# Designing a minibinder against an ArsR-type helix-turn-helix domain

An arginine projects from one of the target's helices, just beyond a pair of histidines and close to a small hairpin of strands. This is the site approached by a 93-residue minibinder, and the target is an HTH arsR-type domain-containing protein from Paenibacillaceae. All structures here, and the direction of every change in binding, come from computation and have not been checked by measurement.

Target sequence: MADTVETADVCEQYCTEPARTNRLRESLEERDVNGMVQIFKALSDPNRVKIAYYLQHQELCVCDIADLLDVSVATASHHLRQLKALHIAKSRKEGKNVYYALSDHHIQTLVAMTLEHQKEQMNE

Starting binder sequence: NTPSEKFDRELDKAFNILKKSGDLQEIINEIKKIYKKHGLGLGYPFDKLSYKVVDEIANKAVKMMREKLPEEYHGKVFAIELLFKIVDYWQAQ

Backbone model:
């Protein structure tokens, strides 16, 4: 007989049928999970959260962002480069400046809802 | 044609000035010295550097760019974008 073959951890009872759990499992691809994780990791920095907030409804130049964060232009640019690489922010260059905005309304909505949630917790 | 394309062409011009003069390699060597000073292997990704180390690199590189390039390339924002271009070049090799 198969001796000490350890099986997966199995519950005694499940709340839903296997067909439903299989459909849930198939509805989400691992590459999308990985992409979402990278976005959340990028936003898990106080300065990058502030940048996403400040860009929520307006375009700002790098120098204004550096001033708002109270950091060097190099530091602000470094954060913005990371956000741009993940398509959280987009840039345009004009004259002697680089201007940044959030890439689309999805990121704007995420930031707005996260802040609203935080404010509701503090009011409780 | 676009302002972004114009900006990028000016970055290319400044980059090529540094490359032809040998100053590009000199700047890269100073970045490598800063890596070594902080105990970082030369393959350590620039994008993972702490902002303290990024600031040190930027301060050194911007100073060198202002000493080596015509005045039209001395803007702080432009110099930082040029630094990123130099780093991308170096770490792609």
């Amino acid at each position: 007989m198969a001796d000490t073959v350890e099986t997966a951890d199995v519950c005694e009872q499940y709340c839903t049928e296997p067909a439903r759990t299989n459909r849930l499992r198939e509805s989400l691809e691992e590459r999308d999970v990985n992409g979402m994780v990278q976005i959340f990791k990028a936003l898990s920095d106080p300065n990058r959260v502030k940048i996403a907030y400040y860009l929520q409804h307006q375009e700002l130049c790098v120098c204004d962002i550096a001033d708002l964060l109270d950091v060097s232009v190099a530091t602000a640019s470094h954060h913005l480069r990371q956000l741009k690489a993940l398509h959280i922010a987009k840039s345009r260059k004009e004259g002697k400046n680089v201007y940044y905005a959030l890439s689309d309304h999805h990121i704007q909505t995420l930031v707005a809802m996260t802040l609203e949630h935080q404010k509701e917790q503090m009011n409780e | 044609n676009t302002p972004s394309e114009k900006f990028d062409r000016e970055l290319d011009k400044a980059f090529n000035i540094l490359k032809k003069s040998g100053d590009l390699q000199e700047i890269i060597n100073e970045i490598k010295k800063i890596y070594k000073k902080h105990g970082l292997g030369l393959g350590y990704p620039f994008d993972k550097l702490s902002y303290k180390v990024v600031d040190e690199i930027a301060n050194k590189a911007v100073k060198m760019m202002r000493e080596k390039l015509p005045e039209e390339y001395h803007g702080k924002v432009f110099a930082i974008e040029l630094l990123f271009k130099i780093v991308d070049y170096w770490q792609a090799q």

In the starting model, the binder's first helix lies against the target's hairpin, around Lys93 and Val98. A loop and the third helix face the target stretch from Ser72 to Arg81, and the fourth helix spans both regions. Each round tests one substitution in the working design, meaning the best design up to that point.

## The binder's first helix

Binder Ser4 hydrogen-bonds to the backbone of target Lys93, partly through its own backbone. What follows from changing serine 4 to tryptophan? The substitution is predicted to be very harmful and is dropped. No reliable bound arrangement emerges, probably because a bulky indole cannot fit where the two backbones come so close.

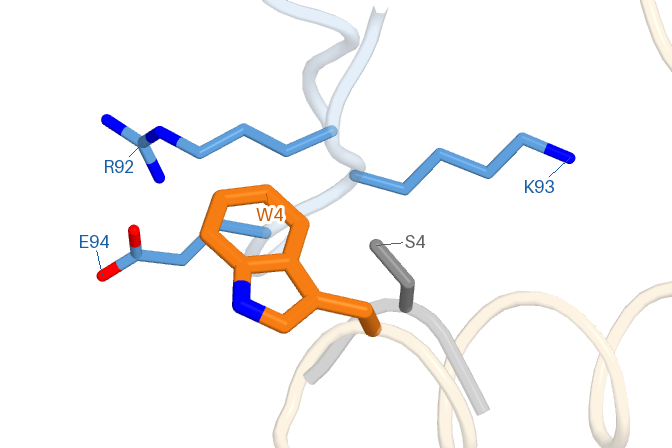
Serine 4 to tryptophan, laid onto the earlier pose near target Arg92, Lys93 and Glu94, with the old side chain gray, the new one orange and target residues blue. The close-ups each come from a single predicted structure, whose polar contacts are dashed; the text counts only contacts that most of the models share.

Binder Ile17 makes no lasting contact with the target. Does changing isoleucine 17 to glutamate matter? It is predicted to improve binding, and Glu17 enters the working design. The glutamate also stays clear of the target, so contacts do not explain the gain. A charged side chain may simply suit this part of the binder's helix better.

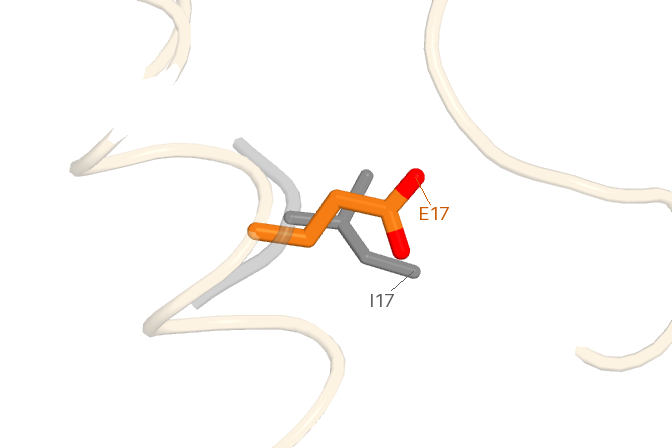
Isoleucine 17 to glutamate, with no target residue near enough to be drawn.

## Facing the target's hairpin

Binder Val77, in the fourth helix, nestles against target Val62, Asn97 and Val98. How does valine 77 to methionine fare? The variant is predicted to bind more weakly, so valine stays. Methionine reaches both target valines but loses Asn97, and binder Phe7 slips off target Val98. New polar links form elsewhere, from binder Tyr51 to target Asn47 and from binder Glu81 to target Lys93, without making up the difference. A long, flexible chain may fill this spot less neatly than a compact, branched one.

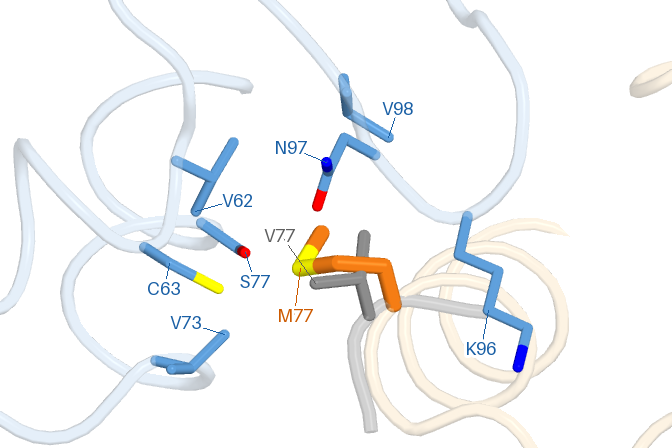
Valine 77 to methionine, among target residues including Val62, Asn97 and Val98.

One turn along, binder Glu81 rests against target Val98. What is the effect of glutamate 81 to serine? This is predicted to impair binding and is set aside. Serine only grazes Val98, which suggests that the carbon stem of glutamate supplies useful packing even though its tip is charged.

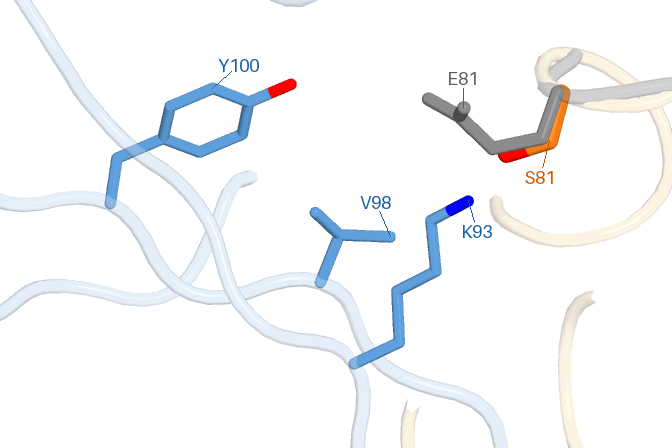
Glutamate 81 to serine, near target Lys93, Val98 and Tyr100.

The ring of binder Phe7 lies against target Lys93 and Val98. What happens on changing phenylalanine 7 to aspartate? Binding is predicted to suffer badly, and the working design keeps its ring. The variant cannot be placed on the target with confidence. Although a nearby lysine might seem to invite an acid, the surface on offer is probably the lysine's hydrocarbon stem and the valine, a poor place to bury a charge.

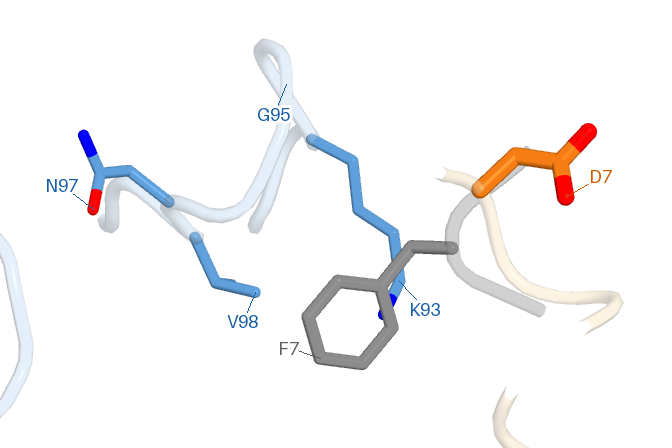
Phenylalanine 7 to aspartate, near target Lys93, Asn97 and Val98.

Binder Val77 still sits against target Val62, Asn97 and Val98. What about valine 77 to isoleucine? The substitution is predicted to be harmless, but with no clear gain it is not adopted. Isoleucine keeps Asn97 and Val98 and trades Val62 for target Cys63. Taken with the methionine result, this suggests a preference for side chains that branch close to the backbone.

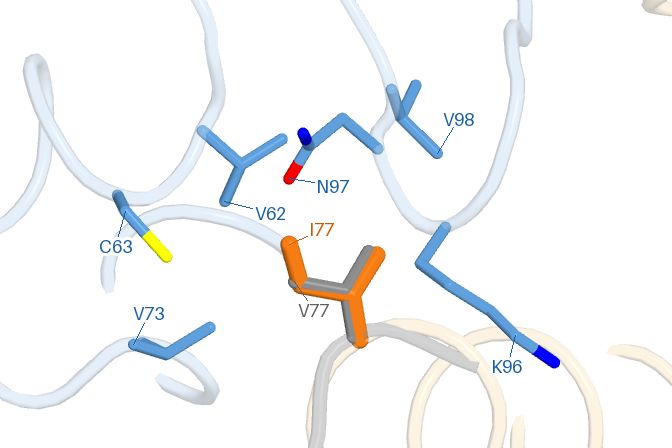
Valine 77 to isoleucine, beside target Val62, Cys63, Asn97 and Val98.

## Along the target helix that carries Arg81

In the working design, binder Tyr51 hydrogen-bonds to target Asp45, Arg48 and His79, and leans on Thr75 and His79. Where does tyrosine 51 to aspartate lead? The variant is predicted to bind more tightly, and Asp51 joins Glu17 in the working design. Aspartate keeps the Thr75 contact and the His79 hydrogen bond while giving up the others. Nearby, the backbone hydrogen bond to target His78 passes from binder Phe46 to Leu49. A short acid may suit these histidine-rich surroundings and let the loop settle differently, so a longer list of contacts need not mean a better fit.

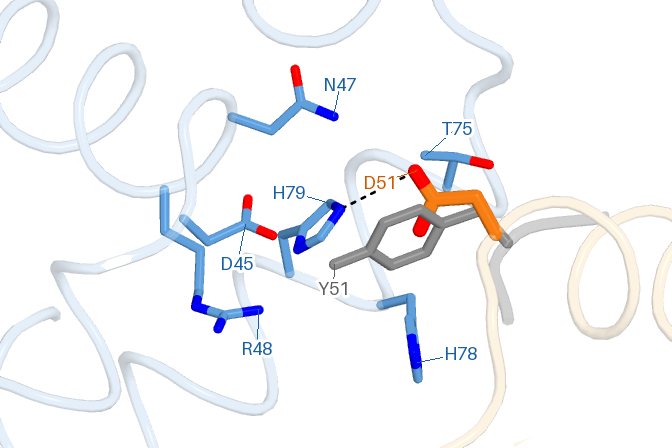
Tyrosine 51 to aspartate, with target Asp45, Arg48, Thr75, His78 and His79 among the residues shown.

Binder Phe84 covers target Ser77 and Arg81. What comes of phenylalanine 84 to leucine? It is predicted to be harmful and goes no further. Leucine still meets Arg81 but no longer reaches Ser77. The broad aromatic face probably spans this stretch of helix better, and such rings generally pair well with arginine.

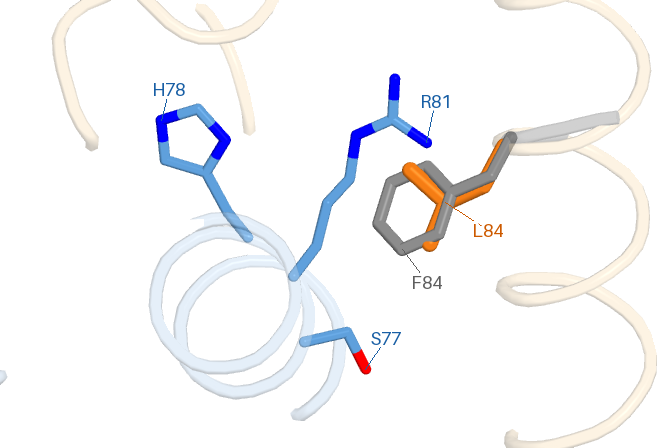
Phenylalanine 84 to leucine, beside target Ser77, His78 and Arg81.

Binder Asp55 forms hydrogen bonds with target Ser72 and Thr75, at the start of the same helix. How does aspartate 55 to tyrosine turn out? The substitution is predicted to impair binding severely and is rejected, with no dependable model of the complex. A carboxylate is well suited to accepting bonds from these hydroxyls and to the partial positive charge at a helix's start. Tyrosine likely loses that match and crowds the site.

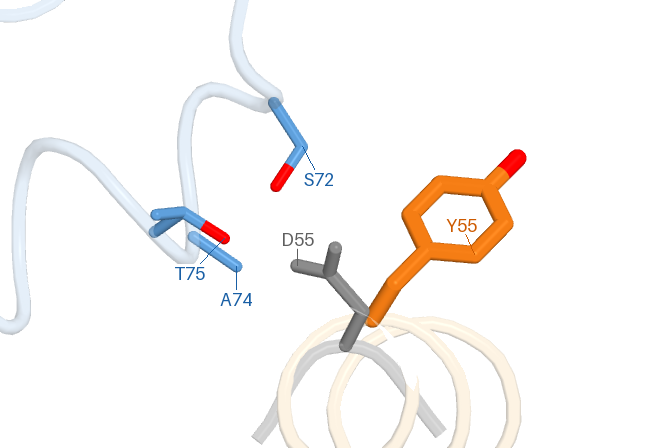
Aspartate 55 to tyrosine, near target Ser72, Ala74 and Thr75.

## Light contacts in the helices and loop

Binder Leu11 only brushes target Lys93. What does leucine 11 to phenylalanine do? Weaker binding is predicted, so leucine remains. The ring finds no stable contact with the target, and binder Ser4 loses a hydrogen bond to the Lys93 backbone. The extra bulk may nudge the first helix out of position.

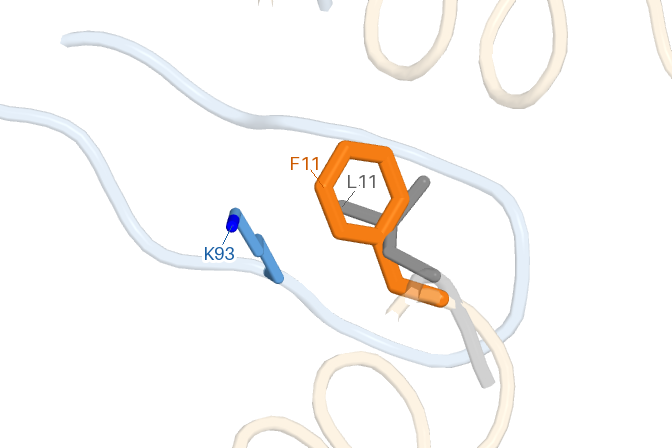
Leucine 11 to phenylalanine, near target Lys93.

In the loop, binder Phe46 now makes only glancing contact with target His78. What is the result of phenylalanine 46 to glutamine? It is predicted to be strongly harmful and is discarded. Gln46 gains a backbone hydrogen bond to His78, but the whole binder shifts. Binder Pro3 leaves target Glu94, and binder Ser4 exchanges its bonds to target Lys93 for one to the backbone of target Ser91. Salt bridges appear from binder Asp8 to target Lys84 and from binder Glu10 to target Lys93, yet do not compensate. Phe46 may matter mainly as a support for the binder's own shape.

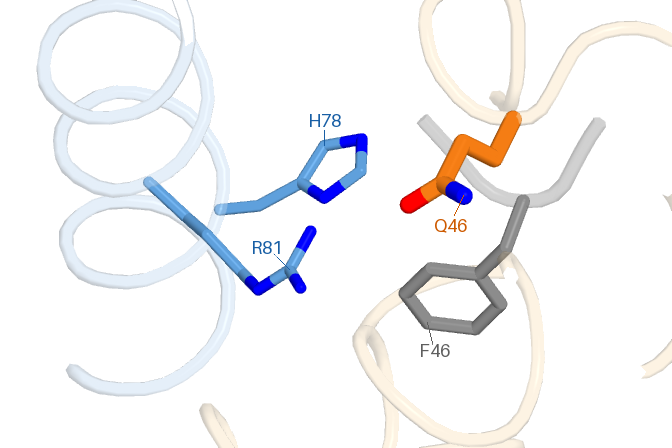
Phenylalanine 46 to glutamine, beside target His78 and Arg81.

Binder Ala58 lies just within reach of target Ala74. Does alanine 58 to serine make a difference? The change is predicted to be neutral, and alanine is retained. Serine touches Ala74 just as lightly, so its hydroxyl seems to fit without finding anything useful to do.

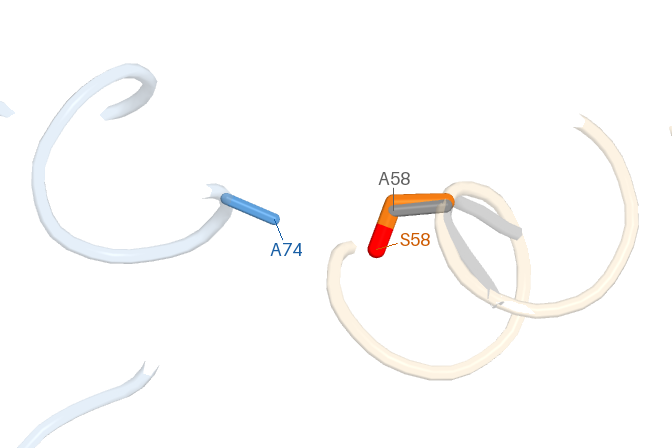
Alanine 58 to serine, near target Ala74.

With binder Phe46 still skimming target His78, how does phenylalanine 46 to valine compare? This variant is predicted to bind more weakly than the working design and is not kept. Valine makes faint contact with target His78 and Arg81, binder Phe84 gains contact with His78, and binder Val77 loses target Val62. The penalty is smaller than with glutamine, consistent with a supporting role that needs both hydrophobic character and size.

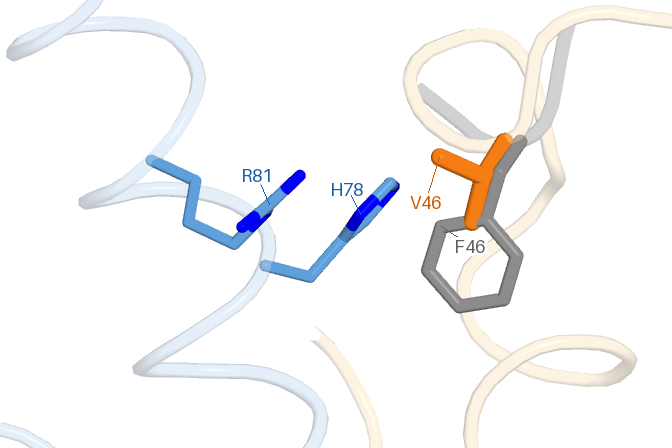
Phenylalanine 46 to valine, beside target His78 and Arg81.

## Polar contacts across the site

Binder Asp88 forms a salt bridge with target Arg81. What happens with aspartate 88 to glutamate? The substitution is predicted to impair binding greatly, and aspartate stays. The salt bridge survives, but binder Leu49 loses its backbone hydrogen bond to target His78, which binder Phe84 now contacts. The added methylene may disturb the spacing around the arginine, though these changes only partly explain so large a loss.

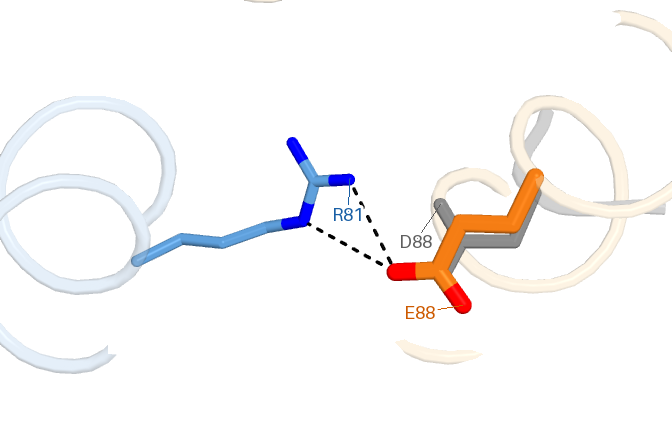
Aspartate 88 to glutamate, facing target Arg81.

At the tip of the first helix, binder Pro3 rests on target Glu94. How does proline 3 to glutamate fare? It is predicted to be harmless, though no better, and proline is kept. Glu3 lies against Glu94 too, presumably with enough solvent around it for the like charges to stay apart.

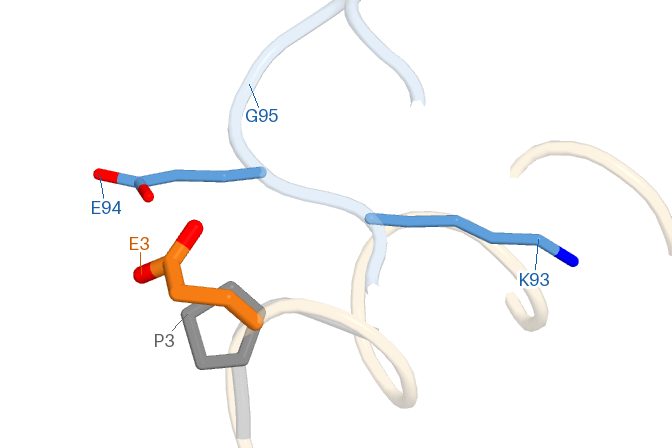
Proline 3 to glutamate, near target Lys93, Glu94 and Gly95.

From the loop, binder Asp47 also makes a salt bridge with target Arg81. What follows from aspartate 47 to proline? A large loss of binding is predicted, and the substitution is abandoned. The model yields no trustworthy placement of the binder. Proline removes the charge and restricts the loop's backbone, and either effect could be responsible.

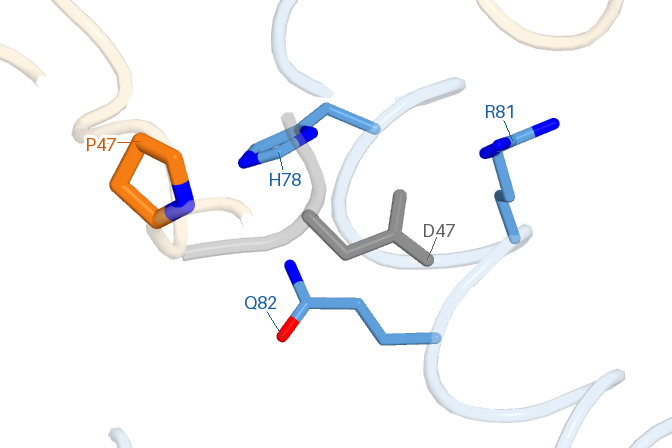
Aspartate 47 to proline, laid onto the earlier pose near target His78, Arg81 and Gln82.

Binder Ser4 remains hydrogen-bonded to the backbone of target Lys93. What about serine 4 to aspartate? Binding is predicted to be about the same, so serine stays. Asp4 preserves those bonds and adds packing against target Arg92 and Lys93. Elsewhere, binder Asp51 gains a hydrogen bond to target Asn47, while binder Val77 loses target Val62. A small polar residue appears to fit where tryptophan does not.

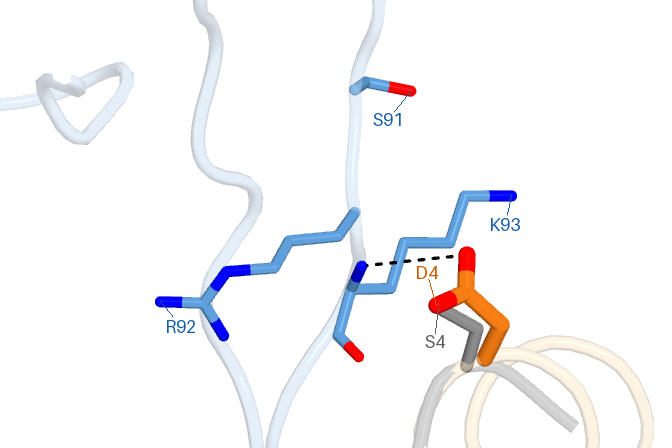
Serine 4 to aspartate, beside target Ser91, Arg92 and Lys93.

Binder Asp55 still bonds to target Ser72 and Thr75. What does aspartate 55 to glutamate bring? This is predicted to be harmless, with no advantage, and the working design is unchanged. Glutamate reaches the same partners. Unlike position 88, this position seems to accept a carboxylate of either length.

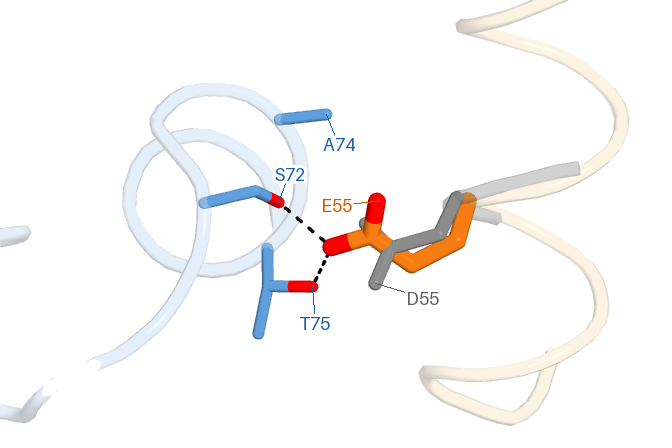
Aspartate 55 to glutamate, near target Ser72, Ala74 and Thr75.

## The resulting complex

The best design overall carries isoleucine 17 to glutamate and tyrosine 51 to aspartate. It is predicted to bind far more tightly than the starting binder, and its interface is modelled with confidence.

Final binder sequence: NTPSEKFDRELDKAFNELKKSGDLQEIINEIKKIYKKHGLGLGYPFDKLSDKVVDEIANKAVKMMREKLPEEYHGKVFAIELLFKIVDYWQAQ

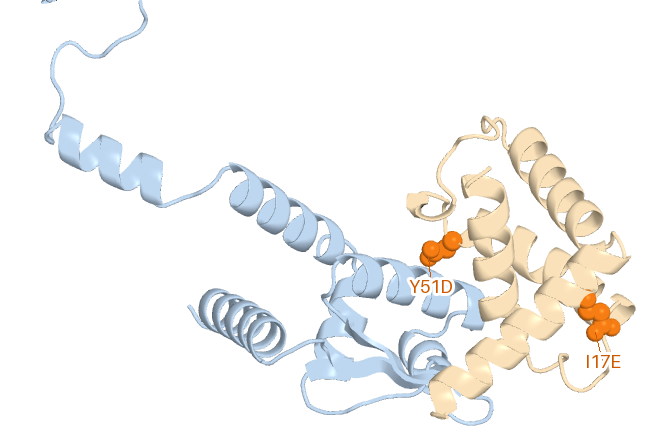
The whole final complex, with the target pale blue, the binder pale orange and the side chains that differ from the start as orange spheres.

## What this target wants from a binder

Around target Arg81, the predictions favor aspartates at binder positions 47 and 88, with the aromatic ring of Phe84 alongside. Further back along that helix, they favor aspartate over tyrosine at binder position 51, facing target Thr75 and His79, and either acid at 55, facing target Ser72 and Thr75.

At the hairpin, the predictions favor covering target Val98 with binder Phe7, a valine or isoleucine at 77, and the long stem of Glu81. Binder position 4 should be small and polar so that it can approach the backbone of target Lys93. Binder Phe46 and Glu17 are also favored, despite having little or no contact with the target, while positions 3 and 58 tolerate the substitutions tried.

The predictions argue against added bulk at binder positions 4, 11 and 55, an acid at 7, methionine at 77, proline at 47, and smaller side chains at 46, 81 and 84. Even a longer acid is disfavored at 88, where keeping the salt bridge is not enough to preserve predicted binding.